# A minibinder against a Streptococcus glyoxalase

The surface we looked at belonged to a glyoxalase from Streptococcus. Our binder, 89 residues long, covered a short helical stretch, a neighbouring loop carrying leucine and methionine, and aromatic side chains on nearby strands.

The target sequence: MFHKDFSIMLYSSDVLADKTFWQAIGFTITDKEDLMGYPTFDMKVDATSPVTFTVFDLEFIKQVSPEVANHQPSILFETEHLAELHSNIKAHAPAIGDIQDQPFRNFNFQAPSGHYYAVKEK

The starting binder: SLSQEELAELSEKLLAEEGLDFPEEVPVGSLPNYLSLLFKSNDPEENLYAAANIWEDEDGDYDIEIRIFDANAEELEEMEFYVKYSDVN

Here is the predicted structure of the unmutated complex.
């Protein structure tokens, strides 16, 4: 049977900028030991989340596991405070979409890694 | 097919046969029929890493490439193994 705690691996073109960004929009950051001289960190939506995102440096991944370097999971976050979260993310994200109503209230944003994420209202 | 834990154990065994002790792995990535693992050496004076890339072929056998890096990402050694599933199961 699966344990409730699990990890998702993300590969970032700018790990330090990502760390600043995710912390600024409310994620809990845990620093990790560098891997082969490359920065790495863990993050959670909050300290109680059973899901950990481990953010690896993309150049590290290209070196040790080039097969996966172009892969990114599709992630949909949820919030009870969509408009407030949208405003907070807008202040920090390289790019953000307007709030849309269909099929549910949602928006997307781009992180410093270059990857896009979606948020829906809970 | 072998589990991720069994493949990690196999990779550690192959490293041990080369005289290298890499006690723990961190999964780096996966795709269908592919697994990437990173191991860190137990020797603090060397600070070595082993990057294992494991492919499962059509017959259920494994091609395993292990590259050894130092802490500055300089590649020191590359090893390749072919492991028949019947030999390890």
């Amino acid at each position: 049977m699966f344990h409730k705690d699990f990890s998702i691996m993300l590969y970032s073109s700018d790990v330090l900028a990502d760390k600043t960004f995710w912390q600024a929009i409310g994620f809990t950051i845990t620093d990790k030991e560098d891997l082969m001289g490359y920065p790495t960190f863990d993050m959670k939506v909050d300290a109680t989340s059973p899901v950990t995102f481990t953010v690896f440096d993309l150049e590290f991944i290209k070196q040790v596991s080039p097969e996966v370097a172009n892969h990114q999971p599709s992630i949909l976050f949820e919030t009870e405070h969509l408009a407030e979260l949208h405003s907070n993310i807008k202040a920090h994200a390289p790019a953000i979409g307007d709030i849309q109503d269909q099929p549910f209230r949602n928006f997307n944003f781009q992180a410093p890694s270059g990857h896009y994420y979606a948020v829906k209202e809970k | 097919s072998l589990s991720q834990e069994e493949l990690a154990e196999l990779s550690e065994k192959l490293l041990a046969e080369e005289g290298l002790d890499f006690p723990e792995e961190v999964p780096v990535g996966s795709l269908p029929n592919y697994l990437s693992l990173l191991f860190k050496s137990n020797d603090p004076e060397e600070n070595l890493y082993a990057a294992a890339n494991i492919w499962e072929d059509e017959d259920g056998d494994y091609d395993i490439e292990i590259r050894i890096f130092d802490a500055n990402a300089e590649e020191l050694e590359e090893m390749e193994f072919y492991v028949k599933y019947s030999d390890v199961n």

The binder met this surface with four strands and a loop. Its first strand reached the target's Tyr11 and Phe56, its sheet lay across the target's Phe60 to Val68, and the loop after its fourth strand sat beside the target's Met36 and Gly37.

Every structure and every verdict on binding here was computed, and none was tested by experiment. A script chose the mutations, and each design was built on and compared with the best so far, which I'll call the baseline. Mutations were always in the binder.

## The sheet and its adjoining loop

We began with glutamine in place of Val26, histidine in place of Lys40 and glutamate in place of Arg67, which together were predicted to weaken binding sharply. Val26 had rested on the target's Phe56, Lys40 had formed a salt bridge with its Glu33, and Arg67 had hydrogen bonded to its backbone at Gln63 and Val64. No reliable complex emerged. Glutamate cannot donate hydrogen bonds as arginine does, a plausible cause, though all three mutations remained suspects.

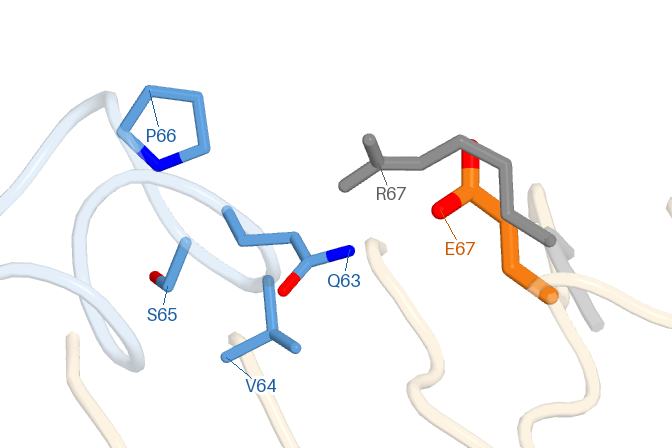
Glutamate in place of Arg67 near the target's Gln63, Val64, Ser65 and Pro66, with the old side chain gray, the new one orange and target residues blue. The close-ups each come from a single predicted structure, whose polar contacts are dashed; a bond that most other predictions lack is treated as absent in the text.

Next came asparagine in place of Leu31, tyrosine in place of Phe69 and glycine in place of Ala73, and binding was predicted to weaken. Leu31 had nestled against the target's Glu67, Val68 and His71, while Phe69 and Ala73 had leaned on its Met36. The new binder could not be placed with confidence. Adding polar groups to greasy contacts may have been costly.

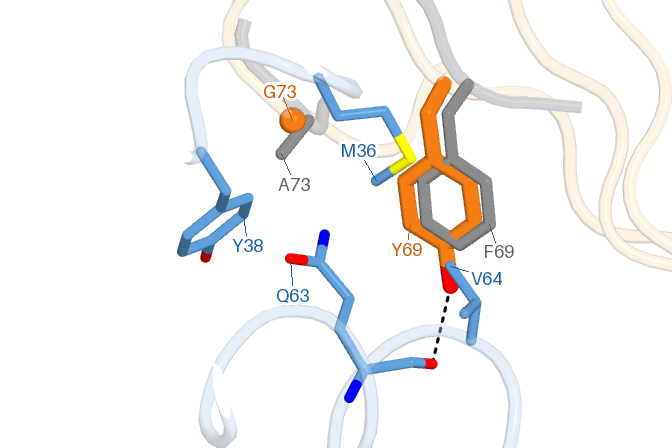
Tyrosine in place of Phe69 and glycine in place of Ala73, with the target's Met36, Tyr38, Gln63 and Val64.

With phenylalanine in place of Trp55, threonine in place of Asp70 and glycine in place of Ala73, predicted binding was essentially unchanged. Phenylalanine still lay against the target's Glu67 but lacked the ring NH to hydrogen bond with it. Glycine gave up the target's Met36 while keeping a backbone hydrogen bond to its Gln63, and position 70 only grazed Met36 either way. The lost contacts seemed dispensable, but we kept the baseline.

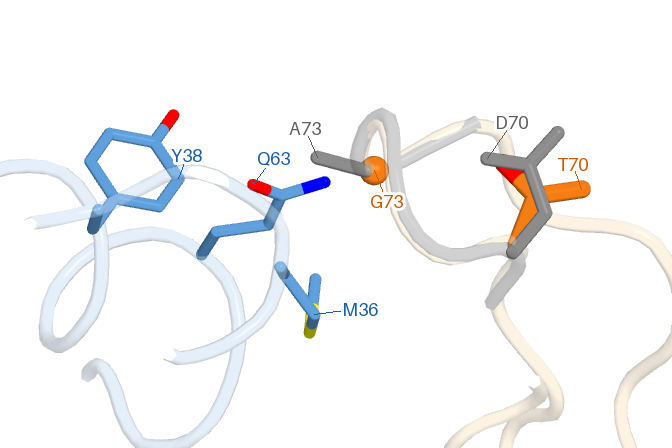
Glycine in place of Ala73 and threonine in place of Asp70, with the target's Met36, Tyr38 and Gln63.

Tryptophan in place of Ala73, on its own, was predicted to weaken binding. Alanine had fitted against the target's Met36 with its backbone bonded to the target's Gln63, whereas tryptophan gave no dependable pose. Since glycine had been tolerated, the likely problem was too much bulk.

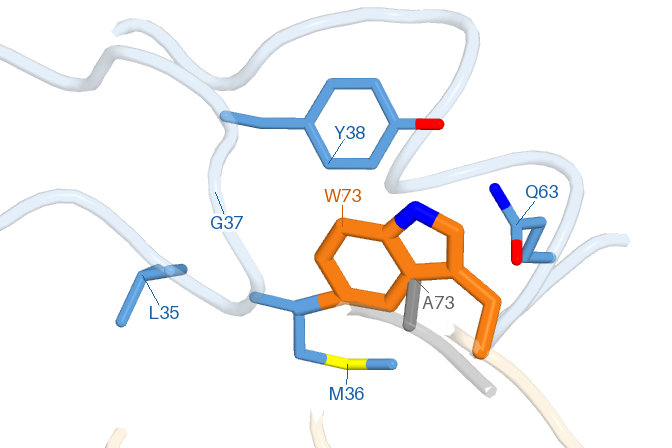
Tryptophan in place of Ala73, with the target's Leu35, Met36, Gly37, Tyr38 and Gln63.

Proline in place of Leu31, phenylalanine in place of Trp55 and glycine in place of Ala73 were also predicted to weaken binding, and the pose was again uncertain. The latter two had appeared in the neutral design, so suspicion fell on proline. It removed the leucine that had covered the target's Glu67, Val68 and His71, and its missing backbone NH suits strands poorly.

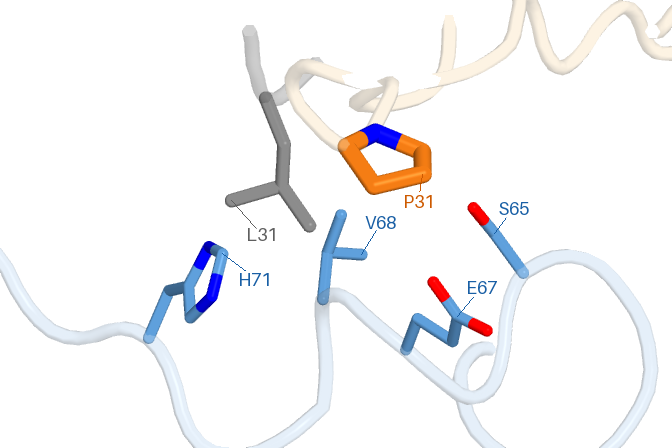
Proline in place of Leu31, with the target's Ser65, Glu67, Val68 and His71.

## Around the rim of the interface

Phenylalanine in place of Glu24 was predicted to strengthen binding, and this design became the baseline. Neither side chain made steady contact with the target from this loop position, and the binder's Trp55 actually lost its hydrogen bond to the target's Glu67. The contacts did not explain the gain.

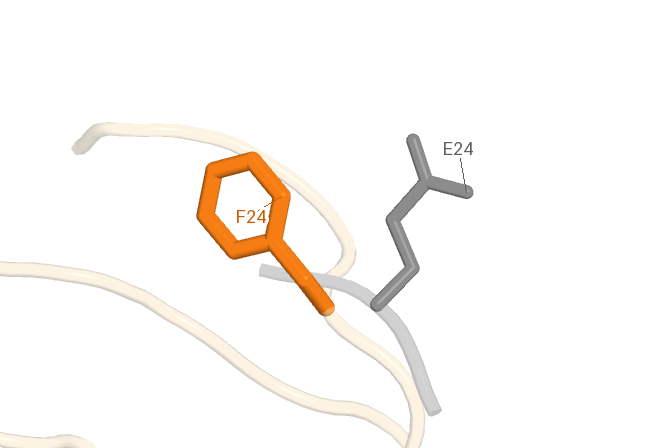
Phenylalanine in place of Glu24, with no target residue close enough to be drawn.

Glycine in place of Asn72 made no real difference to predicted binding, so the baseline stood. A faint contact with the target's Met36 disappeared, as did the salt bridge from the binder's Lys40 to the target's Glu33. Apparently neither carried much weight.

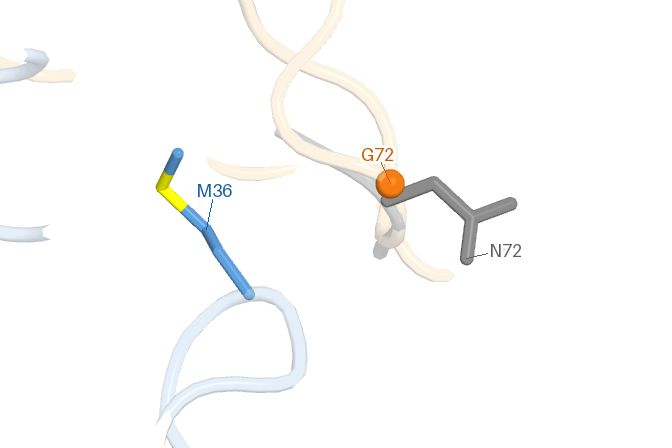
Glycine in place of Asn72, with the target's Met36.

For serine in place of Gly29, the prediction was weaker binding. Glycine had just brushed the target's Met9, Tyr11 and Val68. Serine gained a hydrogen bond to the target's Ser65 and pressed against its Val68, but the binder's Ser36 lost its own bond to Ser65, and its Leu31 came off the target's Glu67. Even a small side chain here seemed to displace existing contacts.

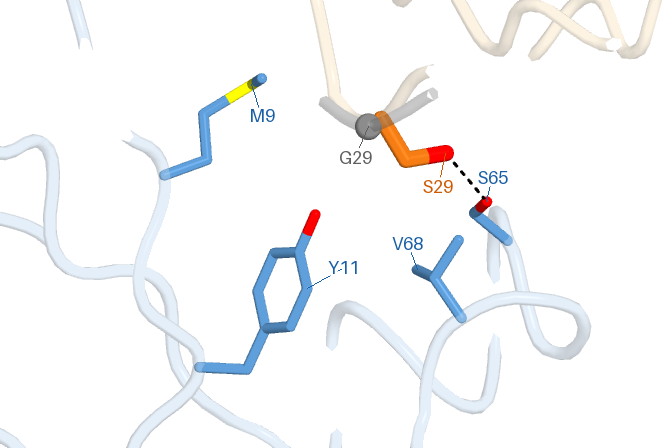
Serine in place of Gly29, with the target's Met9, Tyr11, Ser65 and Val68.

Threonine in place of Asp70 and glutamine in place of Asn89 were together predicted to strengthen binding, and both joined Phe24 in the baseline. Position 70 still only skimmed the target's Met36, and position 89, at the chain's end, had no lasting contact before or after. Nothing in the contacts accounted for the result or singled out either mutation.

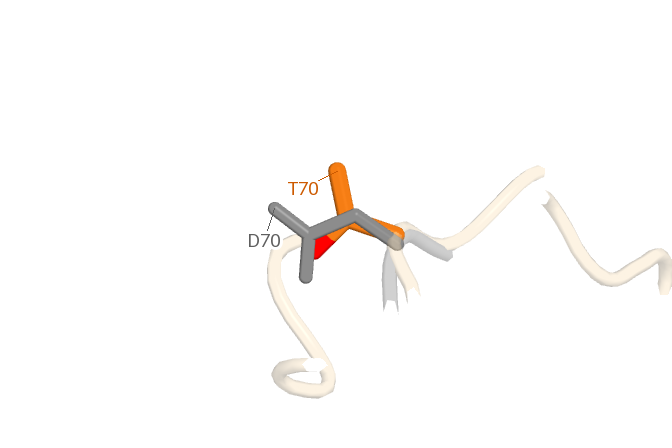
Threonine in place of Asp70, with no target residue near enough to show.

## The strands over the target's helix

Alanine in place of Leu31 with proline in place of Arg67 was predicted to weaken binding greatly, leaving no trustworthy pose. Alanine was probably too short to span the target's Glu67, Val68 and His71. Proline could not replace arginine's hydrogen bonds to the target's backbone and may have distorted the fourth strand as well.

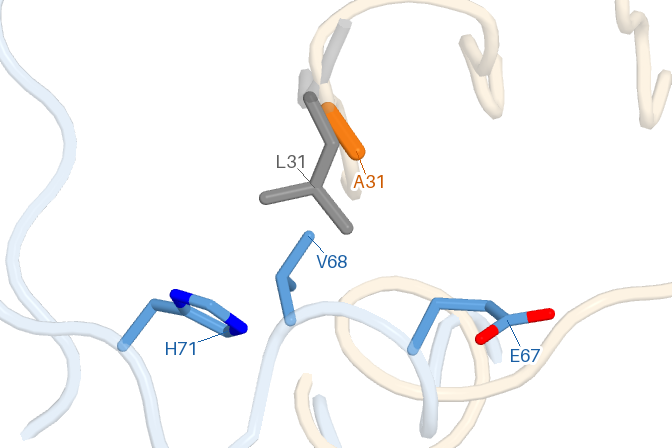
Alanine in place of Leu31, laid onto the earlier design's pose, with the target's Glu67, Val68 and His71.

Then came glutamate in place of Val26, glycine in place of Ser36 and glutamine in place of Asn72. This design was predicted to strengthen binding, and all three were carried forward. Glutamate kept valine's contact with the target's Phe56 and added a salt bridge to its Lys32, while the binder's Val28 also settled onto Phe56. Position 36 lost its hydrogen bond to the target's Ser65, the binder's Ala73 lost its bond to the target's Gln63, and position 72 stayed marginal. The new charge pair was an attractive explanation, but it was not tested alone.

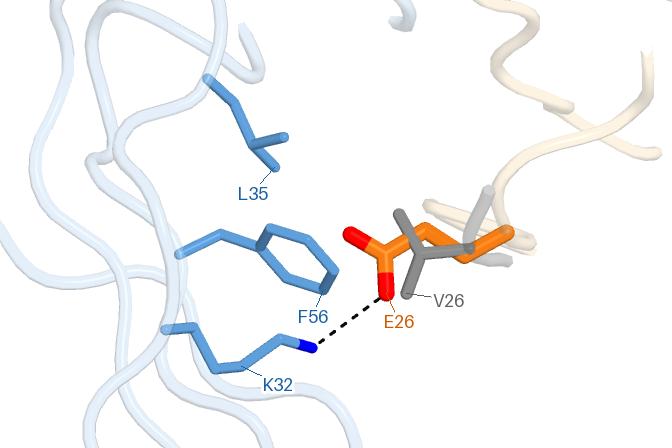
Glutamate in place of Val26, with the target's Lys32, Leu35 and Phe56.

A large weakening of binding was predicted for methionine in place of Tyr34 and glutamine in place of Leu38. Tyr34 had hydrogen bonded to the target's Ser65 while lying across its Glu67 and Val68, and Leu38 had packed against its Leu35 and Phe60. No convincing pose survived. Methionine lacked the ring and hydroxyl, and glutamine brought an amide to a hydrophobic patch, so either could have been responsible.

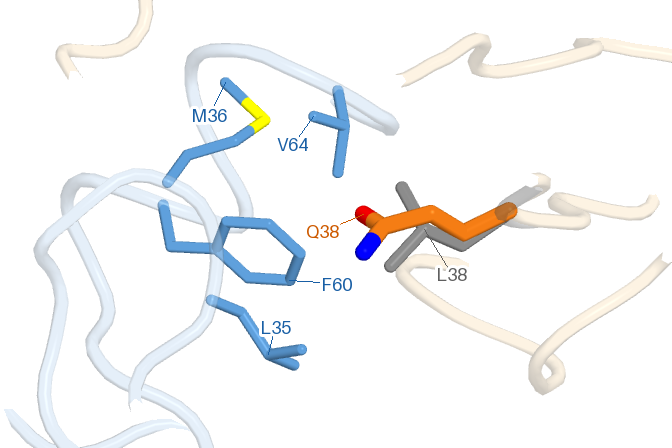
Glutamine in place of Leu38, laid onto the earlier design's pose, with the target's Leu35, Met36, Phe60 and Val64.

## Beside the target's methionine loop

Histidine in place of Lys40 and valine in place of Phe69 were predicted to weaken binding severely. Lys40 was by now hardly touching the target's Glu33, so its departure looked minor. Phe69, however, had bridged the target's Met36 and Val64, and valine reached only Met36. The binder's Leu38 also left the target's Leu35, and its Ala71 lost a backbone hydrogen bond to the target's Gly37. Losing the ring plausibly loosened this whole corner.

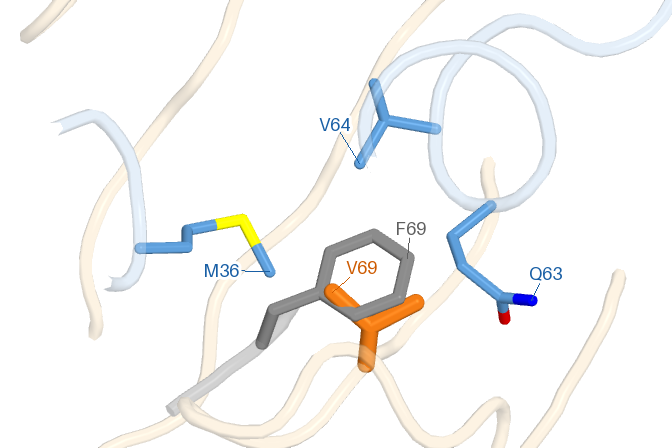
Valine in place of Phe69, with the target's Met36, Gln63 and Val64.

Glycine in place of Ala71, a single mutation, was predicted to weaken binding drastically. Alanine had made that backbone-to-backbone hydrogen bond with the target's Gly37, and without it the binder had no well-defined placement. Glycine has the atoms for the same bond, so I would infer that its flexibility left the loop less ready to form it.

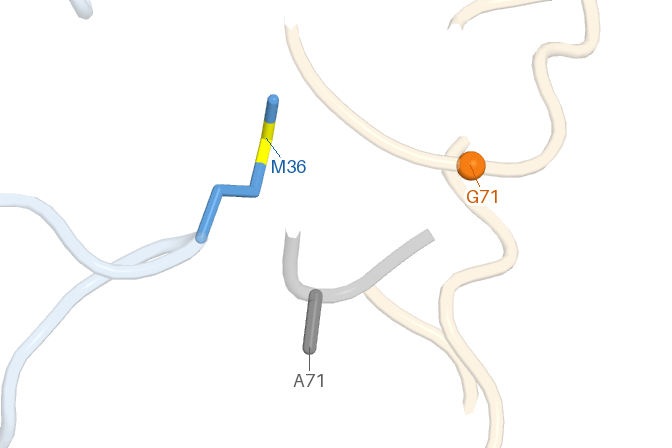
Glycine in place of Ala71, laid onto the earlier design's pose, with the target's Met36.

## Across the binder's sheet

With arginine in place of Tyr34 and lysine in place of Arg67, binding was predicted to weaken markedly. The new arginine formed a salt bridge with the target's Glu67, but tyrosine's contacts with the target's Ser65 and Val68 vanished, and the binder's Leu31 slipped off Glu67. Lysine made no steady contact where arginine had held the target's backbone at Gln63 and Val64. Keeping the charge apparently could not replace arginine's broad hydrogen-bonding group.

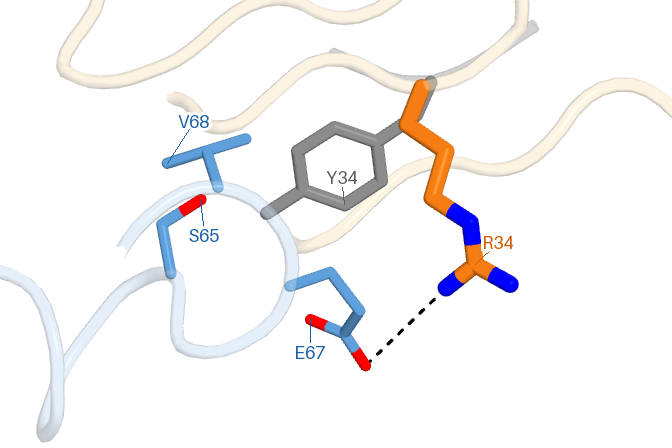
Arginine in place of Tyr34, with the target's Ser65, Glu67 and Val68.

Leucine in place of Pro27, glycine in place of Leu31 and glutamate in place of Ala71 were predicted to weaken binding. Leucine packed against the target's Met9, which proline had only grazed, and glutamate preserved the backbone bond to its Gly37. Glycine, though, abandoned the target's Glu67, Val68 and His71, making it the likeliest cause.

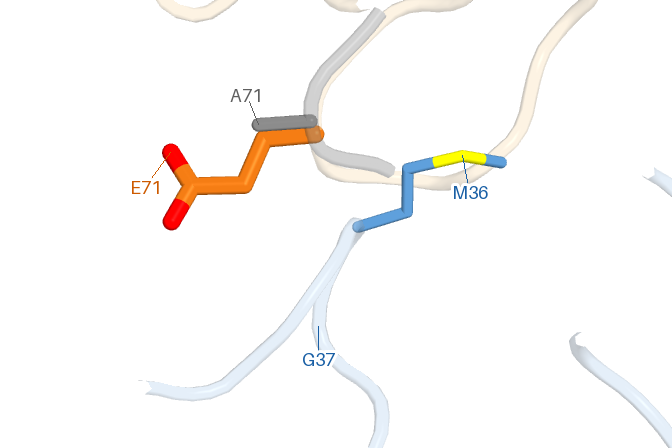
Glutamate in place of Ala71, with the target's Met36 and Gly37.

Another design combined glutamate in place of Gly29, arginine in place of Tyr34 and isoleucine in place of Ala71. It was predicted to weaken binding substantially and yielded no credible pose. Glutamate put bulk and charge near the target's Met9, Tyr11 and Val68, where even serine had been unfavorable. Tyrosine's ring was gone again, and branched isoleucine may have disturbed the loop beside the target's Gly37. Their effects could not be separated.

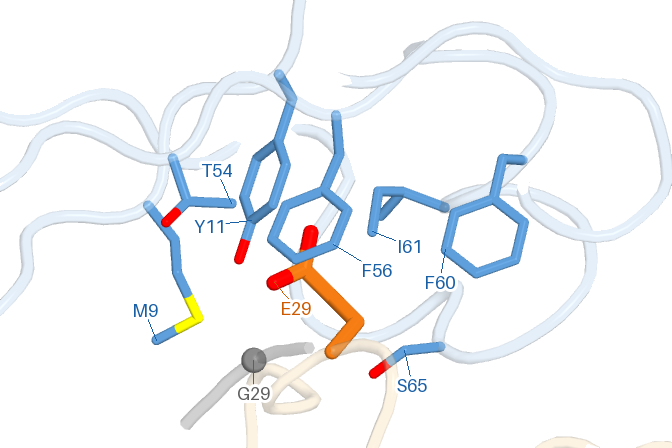
Glutamate in place of Gly29, laid onto the earlier design's pose, with target residues including Met9, Tyr11, Phe56, Phe60 and Ser65.

Arginine in place of Glu12, valine in place of Glu26 and glycine in place of Ala73 were predicted to weaken binding. Position 12, in the binder's helix, stayed clear of the target. Valine retained the target's Phe56 but lost the salt bridge to its Lys32, and glycine traded packing on its Met36 and Tyr38 for a backbone bond to its Gln63. The binder's Trp55 regained a hydrogen bond to the target's Glu67, and its Phe69 picked up the target's Gln63, without making up the loss. This supported a role for Glu26, though it did not isolate it.

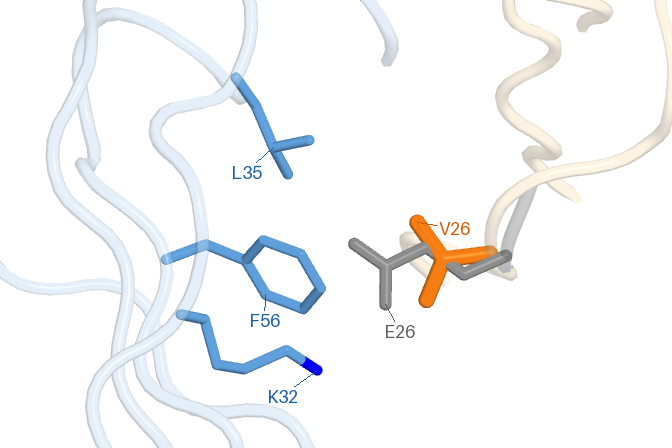
Valine in place of Glu26, with the target's Lys32, Leu35 and Phe56.

Methionine in place of Ser30 was predicted to weaken binding by a wide margin. Serine had only lightly touched the target's Val68, yet methionine left the pose unresolved. So faint a contact explained little, though the longer side chain may have crowded the first strand against the target.

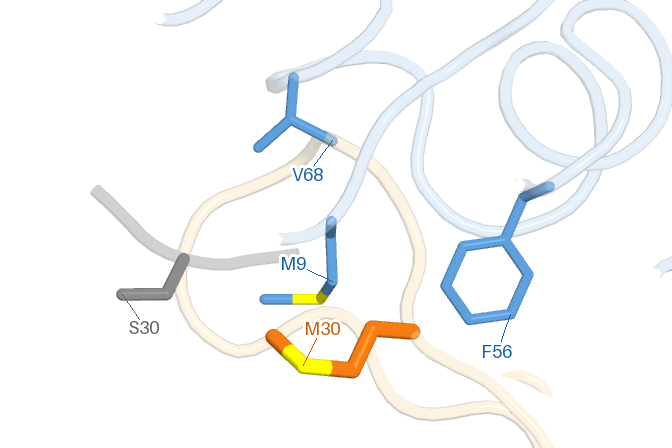
Methionine in place of Ser30, laid onto the earlier design's pose, with the target's Met9, Phe56 and Val68.

## The whole interface

The best design overall carried Phe24, Glu26, Gly36, Thr70, Gln72 and Gln89. Its interface was modelled with confidence, and it was predicted to bind far more strongly than the starting binder.

Its sequence: SLSQEELAELSEKLLAEEGLDFPFEEPVGSLPNYLGLLFKSNDPEENLYAAANIWEDEDGDYDIEIRIFTAQAEELEEMEFYVKYSDVQ

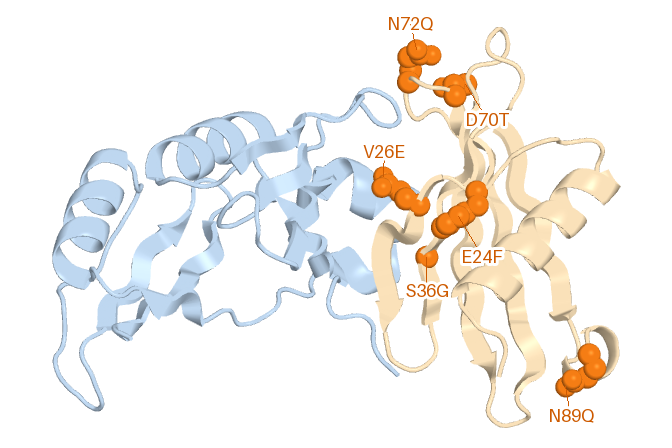
The whole final complex, with the target pale blue, the binder pale orange and the side chains that differ from the start as orange spheres.

So what did this target want? The predictions favored hydrophobic cover for its hydrophobic patches. The binder's Leu31 and Tyr34 covered the target's Val68 and Glu67, Leu38 covered its Leu35 and Phe60, and Phe69 spanned its Met36 and Val64. The binder's Val28, Tyr49 and Ala51 added packing but were never varied.

They also favored well-placed polar groups: the binder's Arg67 and Asn53 against the target's backbone around Val64, Tyr34's hydroxyl at the target's Ser65, and backbone bonds from Val28 and Ala71 to the target's Tyr11 and Gly37. An acidic side chain at binder position 26 suited the target's Lys32. Much of this evidence came from combined mutations, and some gains arose away from the interface, unexplained.

Single mutations argued for keeping the binder's Gly29, Ser30 and Ala73 small, and for avoiding glycine at position 71. Combined ones argued against shrinking Leu31 or Phe69, making the hydrophobic anchors polar, replacing Arg67, or putting proline at position 31 or 67. Above all, the predictions did not favor a new hydrogen bond or salt bridge when it came at the expense of the packing around it.